# Minibinder replacements against a FimD/PapC C-terminal domain

The target was a FimD/PapC C-terminal domain-containing protein from Gammaproteobacteria, and the sequence used may represent just one domain of it. The binder was a helical minibinder of 86 residues.

Target sequence: MSYVDFHVIRTRRVLVDVKDVENKPLPYGASVFDAAGNFVTVVGNKGSVFISDAAESNKLDVQVSGKTICSFPLSLPAQAGTSGLYETADAVCR

Starting binder sequence: QDIRKMMEIIYKFFSKKFGEEEADFFSEAMTALIVKAFASKSISSKEMKEMFLEFFKEYLSEEMSEKEIEKLADEFYEYFMKNILN

Predicted starting complex, target first:
């Protein structure tokens, strides 16, 4: 008898390569918040931002010392045949 | 700040285990998981161990046996608690 865990089966995971308007990586360890003000993730090495439960449309704020330094949108296509553990995307933080 | 120090602690573990390229990904993903867990509610030692175990199962189940994953999760838990408390 199989048991399906409905709580986590359909999450989208995205690794976003984010640069600022000067094409520089975001600060390592900066915090990333969603439009509702909830913490989402941190900025990793080389400006990478891993989002473990991405919506099809996101707006994300990058904060340092409690202040938003820039924001970036993330739009994902309708999910069709994604492979591997996560999707990839690029974004510019303005 | 505490998040950056915590991420560096986590990165060191993963770089030793998997190399630098994989460590970037794992340290970022694990750091976000830990921050979310602490931000939403208090988490017990048991819940934290289970969270680490689930993380490794999700990412490594095709690479490692369940027994190897359990050992890795216990090893990471001990490493993390030792270094975060110092």
């Amino acid at each position: 008898m199989s048991y399906v865990d409905f709580h986590v089966i359909r999450t989208r995971r995205v690794l976003v390569d984010v640069k600022d308007v000067e094409n520089k990586p975001l600060p390592y360890g900066a915090s990333v918040f969603d439009a509702a003000g909830n913490f989402v993730t941190v900025v990793g090495n080389k400006g990478s931002v891993f989002i473990s439960d991405a919506a099809e449309s996101n707006k994300l704020d990058v904060q340092v010392s409690g202040k938003t330094i820039c924001s970036f949108p993330l739009s994902l296509p309708a999910q069709a045949g994604t492979s591997g553990l996560y999707e990839t995307a690029d974004a510019v933080c303005r | 700040q505490d998040i950056r120090k915590m991420m560096e602690i986590i990165y060191k573990f993963f770089s030793k285990k998997f190399g630098e390229e994989e460590a970037d990904f794992f340290s970022e993903a694990m750091t976000a998981l830990i921050v979310k867990a602490f931000a939403s509610k208090s988490i017990s030692s048991k819940e934290m161990k289970e969270m680490f175990l689930e993380f490794f199962k999700e990412y490594l189940s095709e690479e490692m046996s369940e027994k190897e994953i359990e050992k890795l999760a216990d090893e990471f838990y001990e490493y993390f608690m030792k270094n975060i408390l110092n």

The site lay mostly on the target's strands, including Arg13, Val40 through Asn45, Ser48 and Phe50, with Tyr28, Phe39, Ser52, Leu85 and Tyr86 in loops. The binder's second helix made most of the starting contacts, flanked by the first and third.

Nothing here was measured: all structures were computed, and every effect on binding reflects a prediction model's judgment of the interface. Each mutant was built on, and compared with, the current lead, meaning the best design up to that point.

## 1. Leucine in place of Asp24

With leucine in place of the binder's Asp24, predicted binding was weaker than for the starting design. The aspartate, on helix 2, had rested against the target's Asn45 and hydrogen bonded to it. The model could not place the mutant reliably, so its contacts were unknown. Leucine's side chain cannot form hydrogen bonds, which suggested that this spot needed a polar partner for the asparagine. The replacement was dropped.

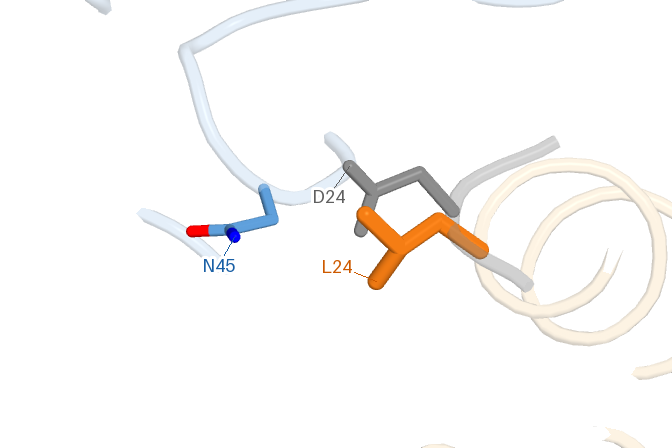
Leucine in place of Asp24 beside the target's Asn45, with the old side chain gray, the new one orange and target residues blue. In every panel, a dashed line is a polar contact in that particular model; only those that persist from model to model count as bonds in the text.

## 2. Histidine in place of Ala32

Histidine in place of Ala32, on helix 2, left computed binding about level. Alanine had touched only the target's Thr41. The larger ring also reached Phe50 and Ser52, and hydrogen bonded to Ser52 and the Val40 backbone. Other contacts came and went, with the binder's Ile3 leaving the target's Val42, for example. Gains and losses may have cancelled, and the starting design remained the current lead.

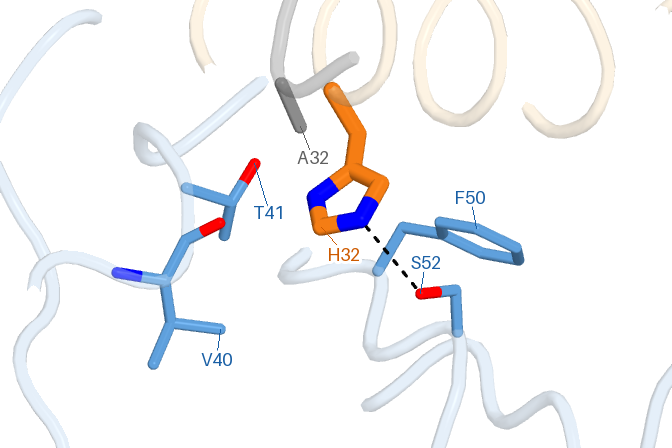
Histidine in place of Ala32, with the target's Val40, Thr41, Phe50 and Ser52.

## 3. Threonine in place of Gln1 and alanine in place of Glu58

This mutant combined threonine in place of Gln1 with alanine in place of Glu58, and predicted binding hardly moved. Gln1, at the binder's tip, had no lasting target contact, while Glu58 on helix 3 formed a salt bridge with the target's Arg13. Alanine cannot make that bridge, so it may have contributed little, but the mutant's modelled position was too uncertain to be sure. Neither replacement was kept.

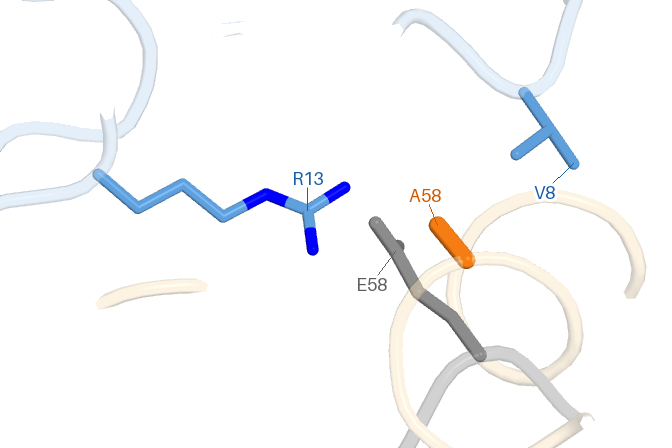
Alanine in place of Glu58, with the target's Val8 and Arg13.

## 4. Valine in place of Met7

Valine in place of Met7 was predicted to diminish binding. From helix 1, the methionine had lain against the target's Tyr28 and Val42. No dependable arrangement emerged for the mutant. Valine is also hydrophobic, but it is shorter and branches next to the backbone, so it may have fallen short of that patch. Met7 stayed.

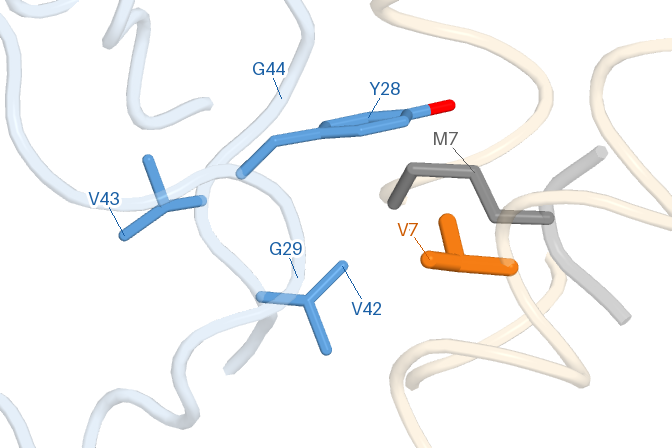
Valine in place of Met7, with the target's Tyr28, Gly29 and Val42 through Gly44.

## 5. Tyrosine in place of Lys36

Computed binding went down with tyrosine in place of Lys36. This helix 2 lysine had leaned on the target's Phe39 and Val40 and hydrogen bonded to the Val40 backbone. The model was unsure how the mutant would sit. A stiff ring probably could not mimic a flexible chain with a charged tip, and the replacement was discarded.

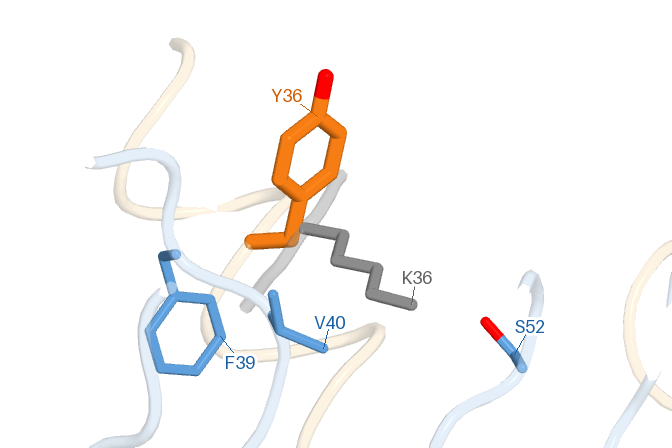
Tyrosine in place of Lys36, with the target's Phe39, Val40 and Ser52.

## 6. Tryptophan in place of Lys36

Tryptophan in place of Lys36 made the binder less likely to bind, by the model. Again no trustworthy complex showed what had become of the contacts with the target's Phe39 and Val40. The two aromatic mutants together suggested that this position accommodated a slender side chain better than a bulky ring, despite the phenylalanine nearby. Lysine was retained.

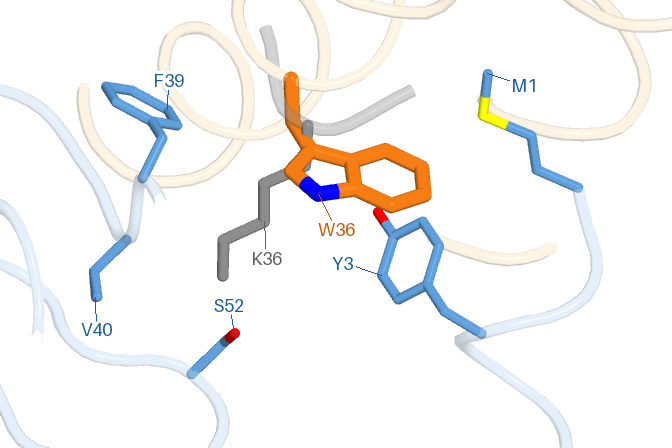
Tryptophan in place of Lys36, with target residues including Phe39, Val40 and Ser52.

## 7. Threonine in place of Ala32

Threonine in place of Ala32 was predicted to boost binding. It preserved alanine's contact with the target's Thr41, added a hydrogen bond to that residue and reached Phe39. Its hydroxyl and methyl groups seemed well matched to this partly polar, partly hydrophobic spot. The gain came even though the binder's Lys36 lost its bond to the target's backbone, and Ile3 and Glu58 lost some packing. This mutant became the current lead.

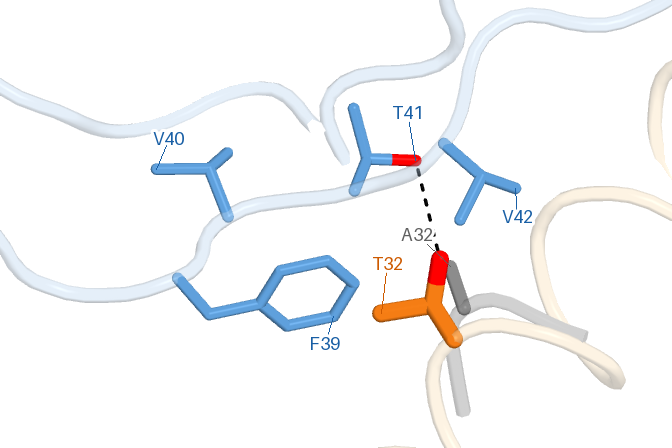
Threonine in place of Ala32, with the target's Phe39, Val40, Thr41 and Val42.

## 8. Isoleucine in place of Glu28

With isoleucine in place of the binder's Glu28, predicted binding was much stronger. The glutamate, on helix 2, had covered the target's Gly44, Ser48 and Phe50, hydrogen bonding to Ser48 and the Phe50 backbone. Isoleucine gave up those bonds but covered the same residues plus Val42, and the binder's Met7 now met the target's Gly44.

Burying a carboxylate means stripping away its water, a cost that hydrogen bonds do not always repay. A hydrophobic side chain probably suited this largely nonpolar patch far better. Ile28 joined Thr32 in the current lead.

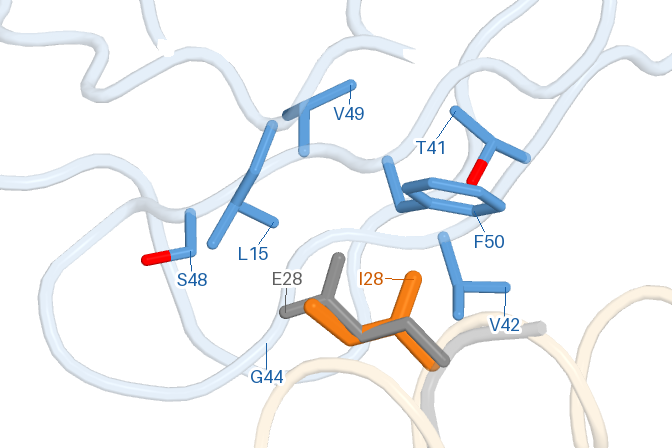
Isoleucine in place of Glu28, with target residues including Val42, Gly44, Ser48 and Phe50.

## 9. Tyrosine in place of Phe25

Tyrosine in place of Phe25 made no real difference to computed binding. In the current lead, this helix 2 ring sat against the target's Phe50, Leu85 and Tyr86, and tyrosine did the same. Its hydroxyl found no hydrogen bond partner on the target. Elsewhere, the binder's Tyr59 picked up the target's Leu85 while Met7 slipped off Gly44. The mutant was not adopted.

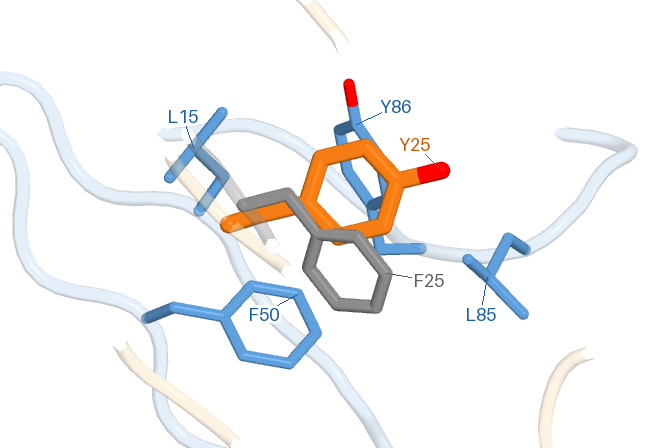
Tyrosine in place of Phe25, with the target's Leu15, Phe50, Leu85 and Tyr86.

## 10. Glutamine in place of Thr32 and proline in place of Glu63

Glutamine in place of Thr32, together with proline in place of Glu63, left the binder about as likely to bind, by the model. Glutamine maintained the packing and hydrogen bond with the target's Thr41 and added bonds to Ser52 and the Phe50 backbone. Binder position 63, in a loop, had no steady contact before or after. The extra bonds brought no evident benefit, although an offsetting effect of the proline could not be excluded. Both replacements were set aside.

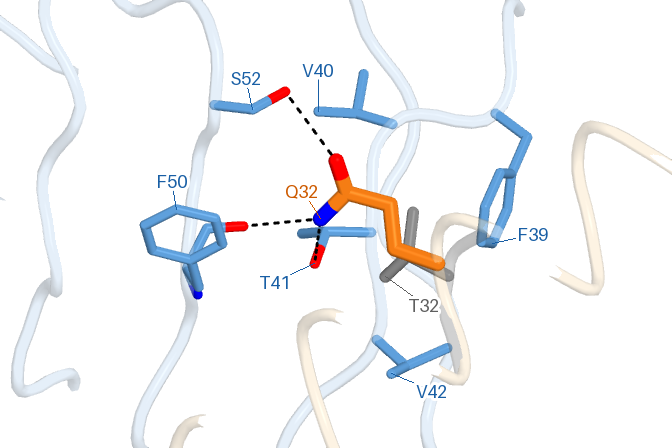
Glutamine in place of Thr32, with target residues including Thr41, Phe50 and Ser52.

## 11. Leucine in place of Met7 and isoleucine in place of Leu33

Computed binding went up with leucine in place of Met7 and isoleucine in place of Leu33. Leucine held on to the target's Tyr28 and Val42, though not Gly44, and the binder's Tyr59 gained contact with the target's Leu85. Position 33, on helix 2, made no persistent target contact in either form.

Leucine reaches farther than valine and is less flexible than methionine, which might have helped, but Ile33 could also have acted through the binder's own packing. Neither could be credited alone, and both entered the current lead.

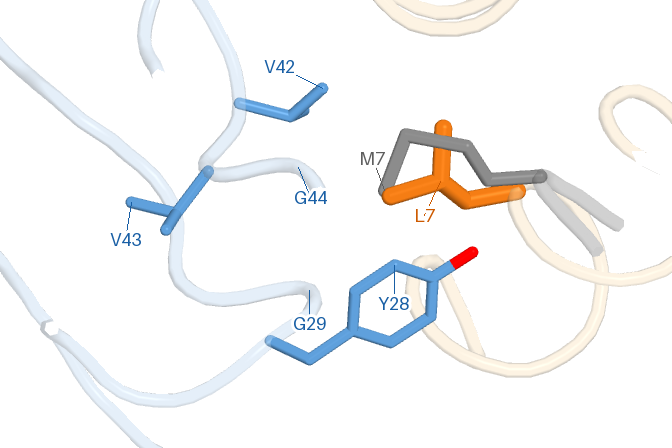
Leucine in place of Met7, with the target's Tyr28, Gly29 and Val42 through Gly44.

## 12. Isoleucine in place of Val35

Predicted binding was essentially unchanged by isoleucine in place of Val35. Both side chains reached from helix 2 to the target's Phe39, so the added carbon found no new partner. The binder's Ile3 gained contact with the target's Gly29, while Asp24 lost its bond to the Asn45 backbone and Tyr59 left Leu85. Valine appeared sufficient and was kept.

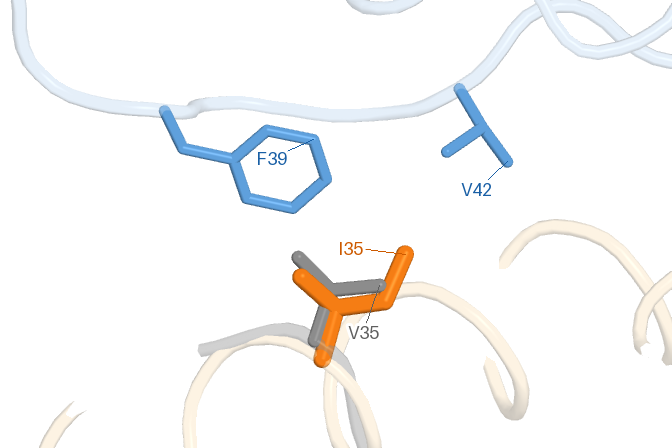
Isoleucine in place of Val35, with the target's Phe39 and Val42.

## 13. Glycine in place of Ala29

Glycine in place of the binder's Ala29 weakened predicted binding. Alanine's methyl group had pressed against the target's Phe50, whereas glycine only grazed the ring, and the binder's Tyr59 lost contact with the target's Leu85. Removing the methyl probably left a gap, and glycine's flexibility may also have loosened helix 2. The current lead kept its alanine.

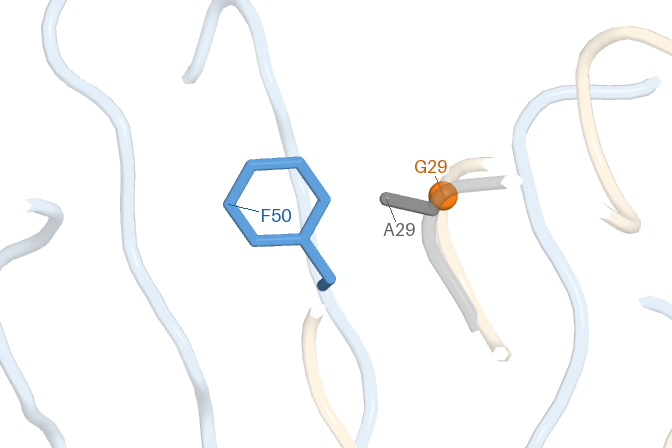
Glycine in place of Ala29, with the target's Phe50.

## 14. Isoleucine in place of Ser15

With isoleucine in place of Ser15, computed binding held steady. Neither residue engaged the target consistently from this position on helix 1, so the added hydrophobic surface had nothing there to cover. The binder's Tyr59 again left the target's Leu85, with little apparent cost. The replacement was not carried forward.

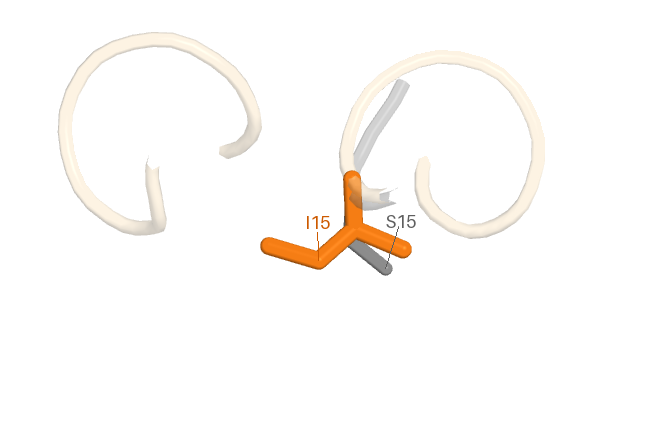
Isoleucine in place of Ser15, with no target residue near enough to be drawn.

## 15. Phenylalanine in place of Tyr11

Phenylalanine in place of Tyr11 was predicted neither to boost nor to diminish binding appreciably. Both rings, on helix 1, merely brushed the target's Tyr28 and Asn45. The tyrosine hydroxyl seemed to add little at this edge of the interface, and the current lead stood.

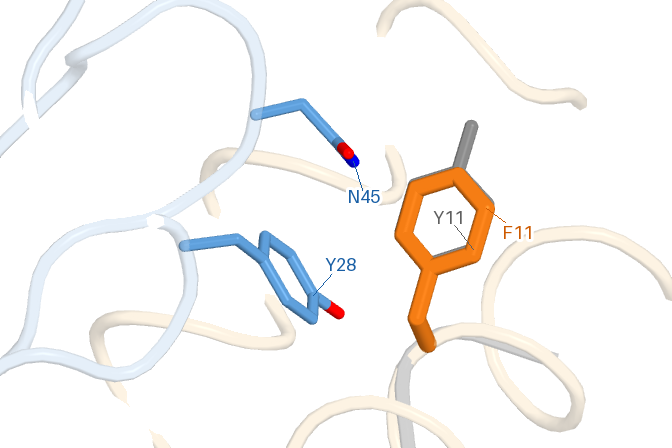
Phenylalanine in place of Tyr11, with the target's Tyr28 and Asn45.

## 16. Leucine in place of Phe25

Leucine in place of Phe25 made the binder more likely to bind, by the model. Phenylalanine had contacted the target's Phe50, Leu85 and Tyr86, and leucine retained only Phe50 and Tyr86. The contacts alone therefore did not explain the gain. Possibly a smaller hydrophobic side chain settled against those aromatic residues more easily than either ring tried here. This mutant took over as the current lead.

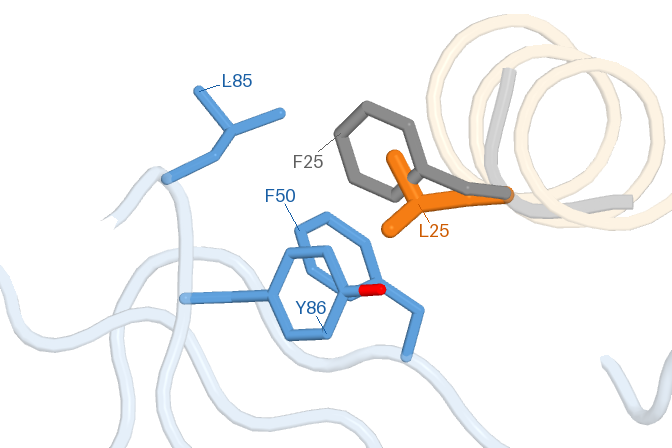
Leucine in place of Phe25, with the target's Phe50, Leu85 and Tyr86.

## 17. Glutamate in place of Leu25

Computed binding went down sharply with glutamate in place of Leu25. Glutamate still touched the target's Tyr86 and even hydrogen bonded to it, but it lost leucine's contact with Phe50. The binder's Ile28 also came away from the target's Ser48, and Tyr59 from Phe50. A charge here apparently disrupted the hydrophobic cluster around Phe50, at a cost the new bond could not cover. Leu25 remained.

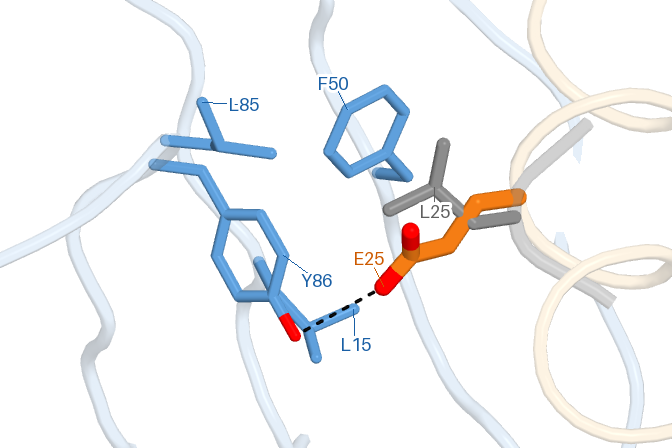
Glutamate in place of Leu25, with the target's Leu15, Phe50, Leu85 and Tyr86.

## 18. Arginine in place of Glu62

Arginine in place of Glu62 left predicted binding much as it was. This binder loop position made no sustained target contact with either residue, which probably explained why reversing its charge mattered so little. The replacement was not kept.

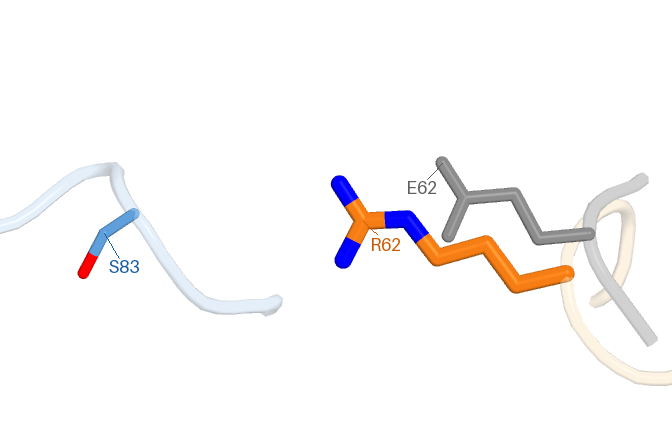
Arginine in place of Glu62, with the target's Ser83.

## The final design

The best design overall was mutant 16, which differed from the start by Leu7, Leu25, Ile28, Thr32 and Ile33. Its predicted binding was far stronger than the starting design's, and its interface was modelled with confidence.

Final binder sequence: QDIRKMLEIIYKFFSKKFGEEEADLFSIAMTTIIVKAFASKSISSKEMKEMFLEFFKEYLSEEMSEKEIEKLADEFYEYFMKNILN

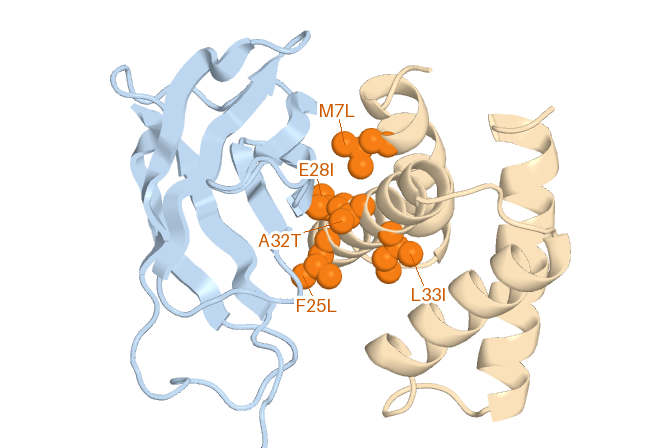
The whole final complex, with the target pale blue, the binder pale orange and side chains that differ from the start shown as orange spheres.

## What the predictions favored

Above all, the predictions favored hydrophobic cover from helix 2 over the target's Val42, Gly44 and Phe50. Isoleucine at binder position 28 brought the standout computed gain. Position 25 did best with leucine against the target's Phe50 and Tyr86, and position 29 preferred alanine's methyl to glycine.

Next to that core, the predictions favored methionine or leucine at binder position 7, reaching the target's Tyr28 and Val42, while valine sufficed at position 35 against Phe39. Polar side chains had specific places: aspartate at binder position 24 facing the target's Asn45, threonine at 32 bonding to Thr41, and lysine at 36 along Phe39 and Val40. The salt bridge from the binder's Glu58 to the target's Arg13 was present in the final model, but its value remained uncertain.

The predictions argued against glutamate at binder positions 25 and 28, leucine at 24, valine at 7, glycine at 29 and bulky aromatics at 36. Extra hydrogen bonds did not reliably strengthen computed binding, and they were a poor trade for hydrophobic contact around the target's Phe50.